Q: What chemical problem does this site pose for a binder?

A: The target is an acidic leucine-rich nuclear phosphoprotein 32 family member, and the site is mixed. One end is strongly acidic, with target Glu156, Asp157 and Asp158 in a loop, yet Lys159 and Arg137 put positive charge close by. The rest offers aromatic rings at Phe126 and Phe153, and small or polar residues such as Asn127, Cys128 and Thr132, with Glu129 and Glu134 nearby. A binder has to answer charge with charge at one end and find packing at the other.

Q: These are the two chains at the outset, and the second is the first baseline.
Target sequence: DTTGRRGVLTPALSFLYSHLPFQVKELVLNNCHSLDGEIDGLDPEYENLEILRMNNVGLLSLSSIPNYSNLRKLEVSYNNISGGLEVLEEKTPNLTHLNLSGNEIKDISTLEPLKNLPHLQSLQLFNCEVATLEAYRESVFTLLPQLTYLDGFDKEDDKEPASSDTEGGSTSTC
Starting binder: LSPAQRKKIETIQEAMRDTVRRYGKAIEKRRAAAPPGDPEVERKTREDMEEMMATLESHMDAIAKV

Predicted starting complex, target first:
Amino acid sequence: DTTGRRGVLTPALSFLYSHLPFQVKELVLNNCHSLDGEIDGLDPEYENLEILRMNNVGLLSLSSIPNYSNLRKLEVSYNNISGGLEVLEEKTPNLTHLNLSGNEIKDISTLEPLKNLPHLQSLQLFNCEVATLEAYRESVFTLLPQLTYLDGFDKEDDKEPASSDTEGGSTSTC
Amino acid sequence: LSPAQRKKIETIQEAMRDTVRRYGKAIEKRRAAAPPGDPEVERKTREDMEEMMATLESHMDAIAKV
Repeated sequence: DTTGRRGVLTPALSFLYSHLPFQVKELVLNNCHSLDGEIDGLDPEYENLEILRMNNVGLLSLSSIPNYSNLRKLEVSYNNISGGLEVLEEKTPNLTHLNLSGNEIKDISTLEPLKNLPHLQSLQLFNCEVATLEAYRESVFTLLPQLTYLDGFDKEDDKEPASSDTEGGSTSTC
Repeated sequence: LSPAQRKKIETIQEAMRDTVRRYGKAIEKRRAAAPPGDPEVERKTREDMEEMMATLESHMDAIAKV
């Protein structure tokens, strides 16, 4: 409810509360320009972040990601990532969904660090060179026994259910 | 084509056939679970077809690079 000056502050306080870093659960940085393969806008104070989307931003590595211990979904599709996945164990240990589609992942061995993500359920490597290897699906599921879905399908060729929407605030920067 | 190149192409072609099979199964399963002409089923079917075509296009690009 608003009154003169206090009414202006009431909407402003509601806006500030809904945009406080601890309230942000989804951050979208798609199509932002990275500098030297790193991206601005990854504020460590987004400690309750659950979804991070950084598609097509020119990333070379994941090393700049802060410790987002509540992050469940990471999308970094169509970047230039060729390895360095071991950082995810420290940075995003509770990750359940990882989309690396359209990156420069060439070998199954590059995926070995993902064994250290015990909650990882869904992995997308569509349009990566690794996805053209003989016995690709068998190799990935053998390497990552915790994985349920690869490129949208499980071992029984059943489609991954559509993902639920975000419960909290979504913000986009750049 | 060298024998190695031929093998690579055959591997990708097998992946393409598997892709069509998996998407076909998902679409048929969804369609069987709903009334004919359900707008939500049609929307999801279009999304699946677009995903499948993008995947197949990626396979075709990989074949061209062999």

A: That binder is a 66-residue minibinder. Helix 1 lays positive side chains along the acidic loop, and helix 2 runs past target Phe126 and Asn127. The structures and binding outcomes discussed here are all computed, not measured; they are plausible, but whether any of these designs really binds is unknown.

Q: Consider R21K on helix 1 with E51D and A62V on helix 2. Does this trial raise, lower, or preserve predicted binding to the target?

A: It lowers it, by a wide margin in the predictions, so the baseline stays. Before the swaps, binder Arg21 forms a salt bridge with target Asp157, binder Glu51 forms one with target Lys159, and Ala62 only grazes Thr132. Afterwards the model cannot place the complex reliably, so no new contacts can be read. Charge is kept at both 21 and 51, so the old contacts don't explain so large a drop, and the three swaps can't be told apart.

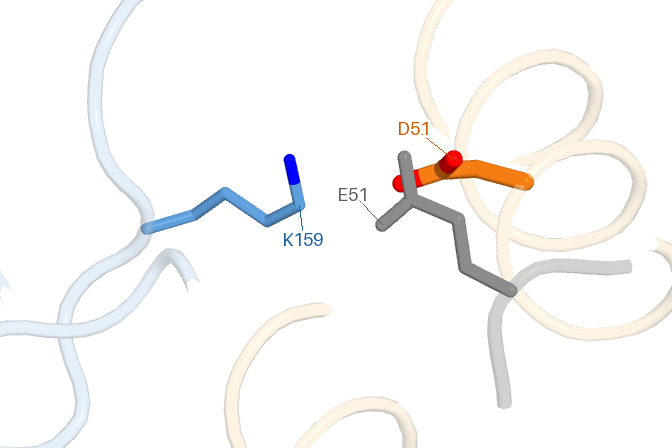
Close-up of E51D near target Lys159, with the old side chain in gray, the new one in orange and the target in blue. These views use one predicted model apiece and draw its polar contacts as dashes; only those that persist from model to model count as bonds in the text.

Q: Would K25A, on helix 1, tighten or loosen the predicted grip on the target?

A: Loosen it, plainly, according to the model. The baseline is unchanged. Binder Lys25 hydrogen-bonds to the backbone of target Glu156 and forms a salt bridge with Asp158. Ala25 holds no lasting contact, and binder Lys8 also loses its hydrogen bond to the Thr132 side chain. The likely reason is that alanine has no charge to offer an acidic loop.

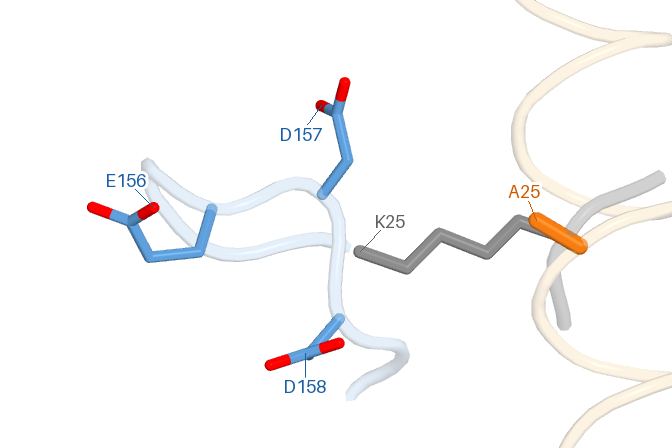
Close-up of K25A beside target Glu156, Asp157 and Asp158.

Q: Is the variant with K8H and R22L on helix 1 and E51W on helix 2 predicted to be worse at binding the target than the baseline?

A: Yes, far worse, so none of the three is kept. Binder Lys8 starts with hydrogen bonds to target Thr132, to both backbone and side chain. Arg22 pairs with Asp157 and packs against Phe153 and Arg137, despite sharing Arg137's charge, while Glu51 pairs with Lys159. The variant's complex is too uncertain to give new contacts. Leu22 can't replace the positive charge facing Asp157, which may contribute, but the trial doesn't separate the swaps.

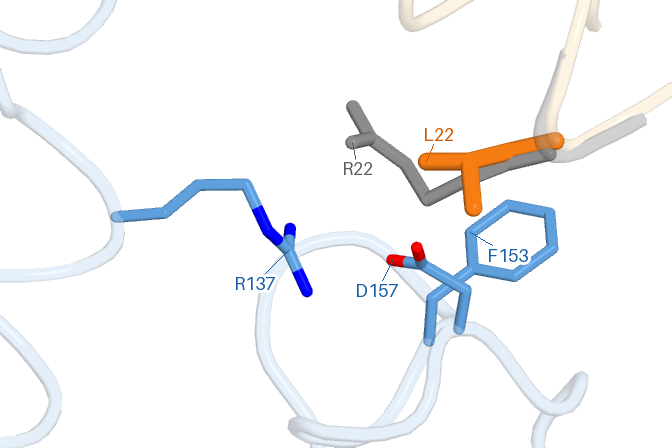
Close-up of R22L, laid onto the earlier design's pose, with target Arg137, Phe153 and Asp157.

Q: Consider K8R, Y23P and K25I, all on helix 1. Does this trial raise, lower, or preserve predicted binding?

A: It is predicted to lower it greatly, and the baseline stands. Binder Tyr23 had packed against target Phe153 and Lys159, next to the Lys25 contacts with Glu156 and Asp158, and Lys8 had bonded to Thr132. No trustworthy arrangement emerges for the new side chains. Proline tends to disrupt a helix, so Pro23 is a reasonable suspect, but K25I also removes a charge and the blame can't be divided.

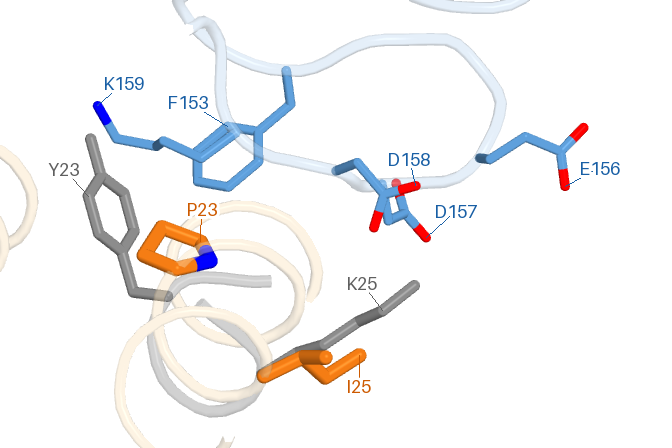
Close-up of K25I and Y23P, laid onto the earlier design's pose, with target Phe153, Glu156, Asp157, Asp158 and Lys159.

Q: Would A54L, on helix 2, tighten or loosen the predicted grip?

A: Neither, likely: the model ranks it about level, and Ala54 is retained. Binder Ala54 makes only slight contact with target Phe126. Leu54 is larger and greasier but settles into no lasting contact, and neighboring binder Ser58 stops packing on Phe126. The extra bulk seems to buy nothing here.

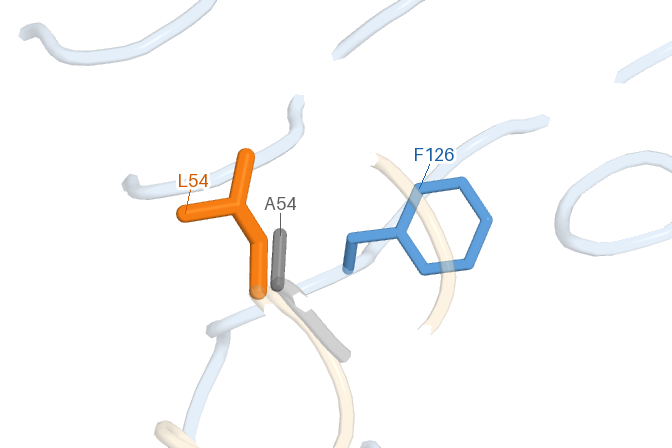
Close-up of A54L near target Phe126.

Q: Is the variant with K8H on helix 1 and S58Y and A62R on helix 2 predicted to be worse than the baseline?

A: No, it is predicted to be better, and all three swaps carry forward into a new baseline. Binder Ser58 had touched target Phe126 and hydrogen-bonded to Asn127. Tyr58 packs on Asn127 and Cys128 and hydrogen-bonds to the backbone of Glu129. Arg62 forms a salt bridge with Glu129 and packs on Thr132, where Ala62 did little. His8 keeps only a faint touch on Thr132, less than Lys8 had. Nearby, binder Glu51 now packs on Phe126 while Thr55 no longer does. An arginine facing a glutamate is a plausible source of gain, though the trial doesn't isolate it.

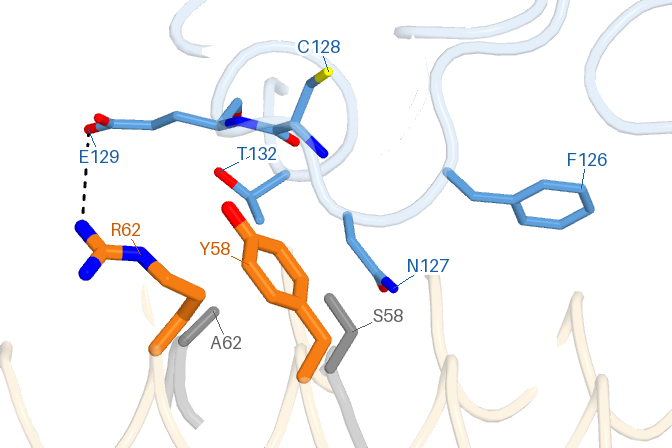
Close-up of S58Y and A62R with target Phe126, Asn127, Cys128, Glu129 and Thr132.

Q: Consider E51V, on helix 2 of this new baseline. Does it raise, lower, or preserve predicted binding?

A: It roughly preserves it, so the baseline keeps Glu51. That glutamate packs on target Phe126 and pairs with Lys159. Val51 keeps the packing but, being uncharged, loses the salt bridge. Binder Asp48 picks up a salt bridge with Lys159 instead, which may be why the loss costs so little.

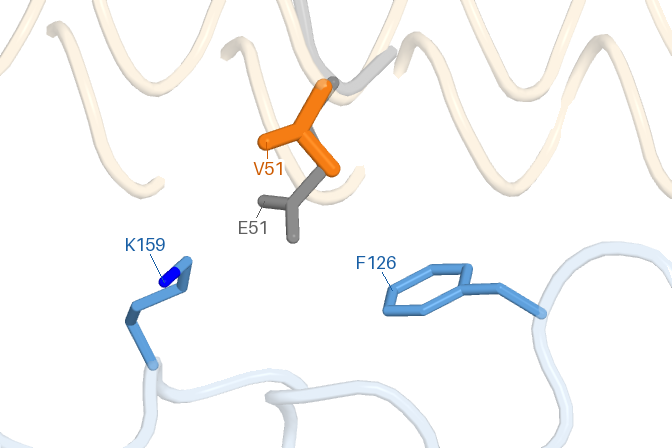
Close-up of E51V with target Phe126 and Lys159.

Q: Would E51W, at the same position, tighten or loosen the predicted grip?

A: Loosen it severely, in the model's ranking, and the swap is dropped. Trp51 finds no stable partner on the target, so both the Phe126 packing and the Glu51 salt bridge go. Binder Asp48 pairs with Lys159 here too, just as with valine, so losing Glu51's charge is probably not the whole story. The size of tryptophan is the likelier problem. Binder Arg30 also ends up near Lys159, where like charges face each other.

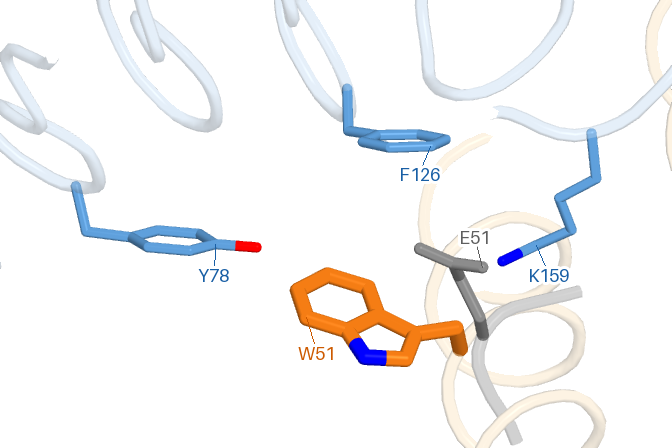
Close-up of E51W with target Tyr78, Phe126 and Lys159.

Q: Is the R21Y variant, changed on helix 1, predicted to be worse at binding the target than the baseline?

A: No, it comes out about equivalent, and Arg21 stays in the baseline. Arg21 forms a salt bridge with target Asp157; Tyr21 packs against that same residue instead. Binder Arg22 also pairs with Asp157, so the site may not depend on the charge at 21.

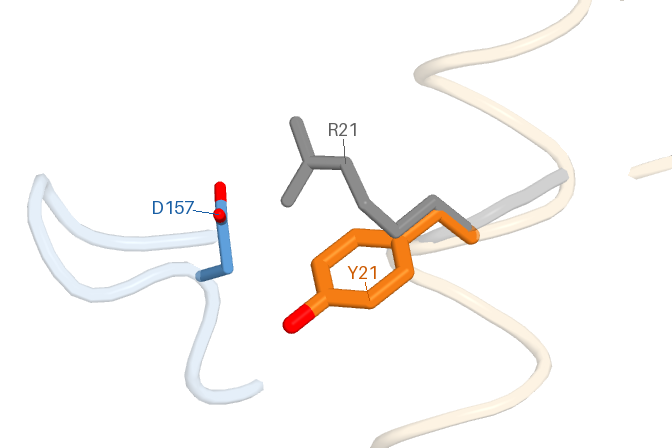
Close-up of R21Y beside target Asp157.

Q: Consider K25L, on helix 1. Does it raise, lower, or preserve predicted binding?

A: It lowers it sharply, by the model's estimate, and Lys25 remains. The hydrogen bond to the backbone of target Glu156 and the salt bridge with Asp158 both vanish, and Leu25 makes no lasting contact in their place. Leucine is greasy and uncharged, which probably suits this acidic patch badly.

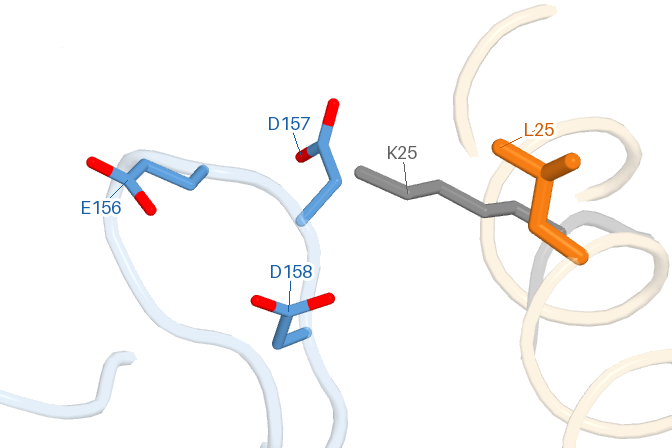
Close-up of K25L with target Glu156, Asp157 and Asp158.

Q: Would T55R, on helix 2, tighten or loosen the predicted grip?

A: Tighten it, the predictions say, so Arg55 joins the baseline. Thr55 had little more than a glancing touch on target Phe126 and Asn127. Arg55 packs on Phe126 and hydrogen-bonds to the backbone of Asp151. Binder Asp48 also comes to pack on and pair with Lys159. There are costs: binder Ile12 loses Thr132, Glu51 loses Phe126 and Tyr58 loses Cys128. A longer side chain that can both pack and hydrogen-bond likely outweighs them.

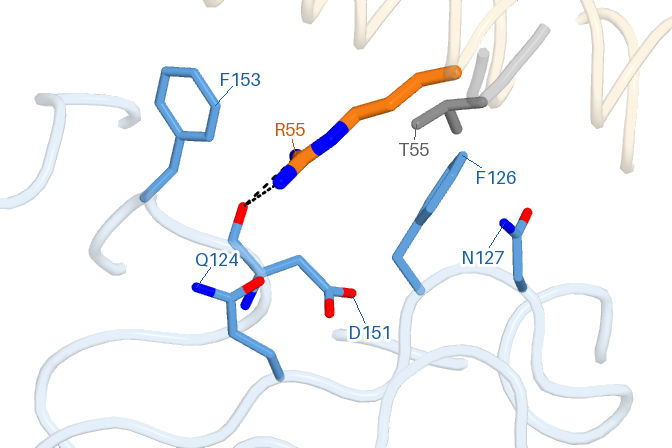
Close-up of T55R with target Gln124, Phe126, Asn127, Asp151 and Phe153.

Q: Is the variant with K7R, K25R and K29Q, all on helix 1, predicted to be worse than the baseline?

A: Yes, far worse, and the three lysines stay. Lys7 had a salt bridge with target Glu134, which Arg7 doesn't recover. Arg25 still pairs with Asp158 but loses the hydrogen bond to Glu156's backbone and the packing on Asp157. At 29, a salt bridge with Asp158 becomes a hydrogen bond from neutral Gln29. Less charge pairing with the acidic residues may explain part of the drop, but no one swap can be singled out.

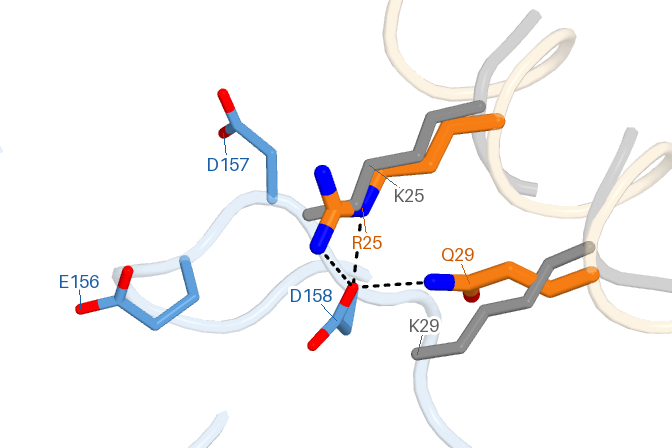
Close-up of K25R and K29Q with target Glu156, Asp157 and Asp158.

Q: Consider T11E, on helix 1. Does it raise, lower, or preserve predicted binding?

A: It is predicted to lower it, clearly though not drastically, and Thr11 stays. Thr11 packs on target Glu134. Glu11 has no steady contact, and two neighbors suffer: binder Lys7 loses its salt bridge with Glu134, and His8 its hydrogen bond to Thr132. A second negative charge near Glu134 is probably repelled.

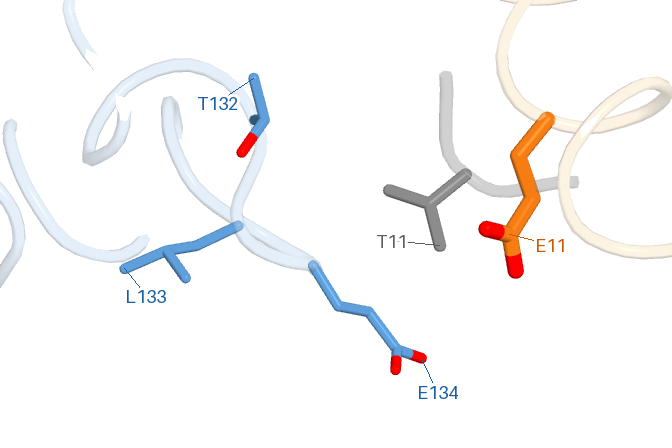
Close-up of T11E with target Thr132, Leu133 and Glu134.

Q: Would Y23N on helix 1, with D48E and A54P on helix 2, tighten or loosen the predicted grip?

A: Loosen it, by a large computed margin, so the baseline doesn't move. Tyr23 packs on target Phe153 and Lys159, Asp48 packs on and pairs with Lys159, and Ala54 just brushes Phe126. The model offers no dependable picture of the replacements. Proline inside helix 2 may well disturb it, but Asn23 also gives up an aromatic ring, and the trial can't apportion the damage.

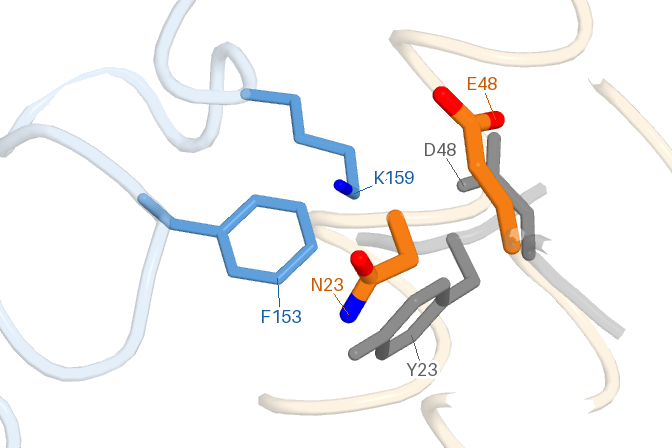
Close-up of Y23N and D48E, laid onto the earlier design's pose, with target Phe153 and Lys159.

Q: Is the variant with Y23I and A26V on helix 1 and E51D on helix 2 predicted to be worse at binding than the baseline?

A: Yes, much worse, and nothing carries forward. Tyr23 and Ala26 both pack on target Lys159, with Tyr23 also on Phe153, while Glu51 has only slight contact with Lys159 in this baseline. The new complex is too poorly resolved for its contacts to be trusted. Ile23 lacks the aromatic ring, a possible cause, but the three swaps remain entangled.

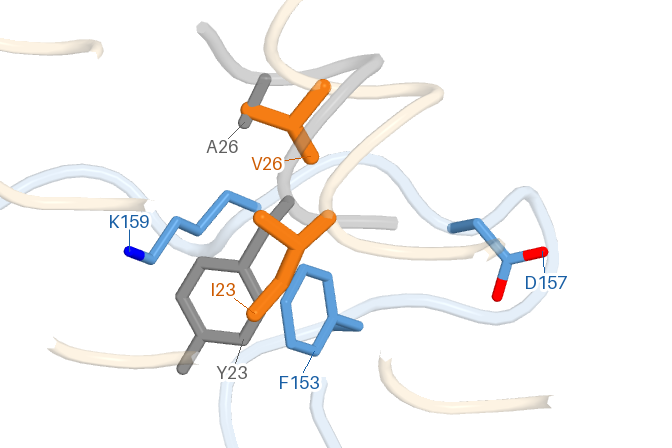
Close-up of A26V and Y23I with target Phe153, Asp157 and Lys159.

Q: Consider R21E and K25E on helix 1 with R55T on helix 2. Does this trial raise, lower, or preserve predicted binding?

A: It lowers it heavily, in the model's view, and the baseline holds. Arg21 pairs with target Asp157; Lys25 pairs with Asp158, packs on Asp157 and bonds to Glu156's backbone. Arg55 packs on Phe126 and bonds to Asp151's backbone. The variant yields no reliable contacts. Two glutamates facing an acidic loop should be repelled, though restoring Thr55 may also contribute.

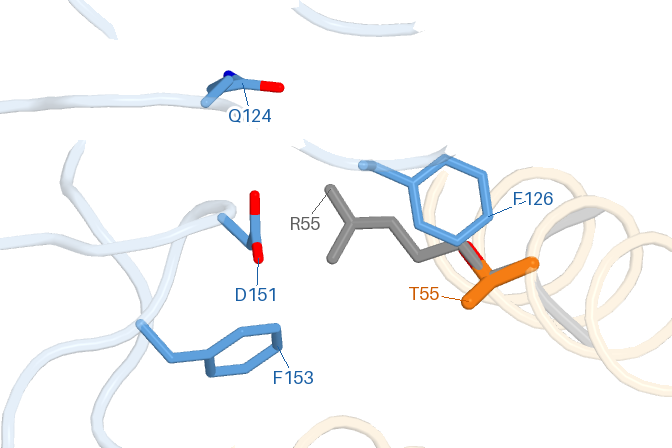
Close-up of R55T, laid onto the earlier design's pose, with target Gln124, Phe126, Asp151 and Phe153.

Q: Would H59F, on helix 2, tighten or loosen the predicted grip?

A: Tighten it, the model predicts, and Phe59 enters the baseline. His59 had no lasting contact with the target, whereas Phe59 packs on Thr132. Binder Ile12 packs on Thr132 again, and Tyr58 gains a hydrogen bond to the backbone of Cys128. A more hydrophobic ring probably suits packing here better than histidine does.

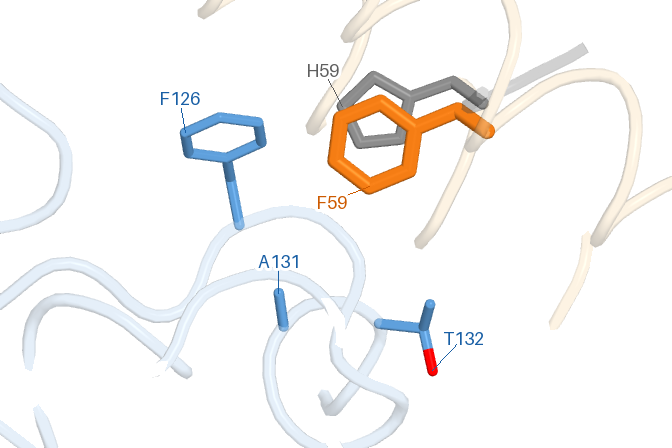
Close-up of H59F with target Phe126, Ala131 and Thr132.

Q: Which design stands as the overall best, and how does it compare with the start?

A: It is this last baseline, carrying K8H, T55R, S58Y, H59F and A62R. It is predicted to bind far better than the starting design, with a confidently modelled interface.
Final binder: LSPAQRKHIETIQEAMRDTVRRYGKAIEKRRAAAPPGDPEVERKTREDMEEMMARLEYFMDRIAKV

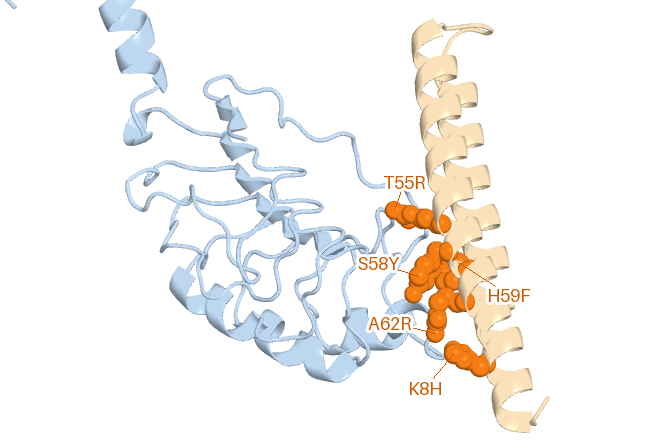
The whole final complex, with the target in pale blue, the binder in pale orange and the side chains that differ from the start as orange spheres.

Q: What, then, does this target want from a binder?

A: The predictions favor positive charge on helix 1 against the acidic loop. Position 25 is the clearest case: lysine is best, alanine is worse and leucine far worse, while isoleucine, arginine and glutamate appear only in failed combinations. Arg22 and Lys29 also pair with the loop, though their replacements were never tested alone. Position 21 is more forgiving, since tyrosine does about as well as arginine.

Tyr23 packs on target Phe153 and Lys159, and every trial that replaces it fails, always alongside other swaps. Position 11 should avoid negative charge near target Glu134.

On helix 2, the predictions favor side chains that pack as well as bond. Arg55 serves Phe126 and Asp151, and Phe59 packs on Thr132. Tyr58 and Arg62 look useful too, but they arrived together with His8, so their separate worth is unknown. Asp48 gives Lys159 a negative partner. Position 51 tolerates glutamate or valine but not tryptophan, and a larger side chain at 54 gains nothing.

What to avoid, then, is greasy or negative side chains facing the acidic loop, and bulk at 51. Proline within either helix is also a poor bet, though it was only seen in combinations.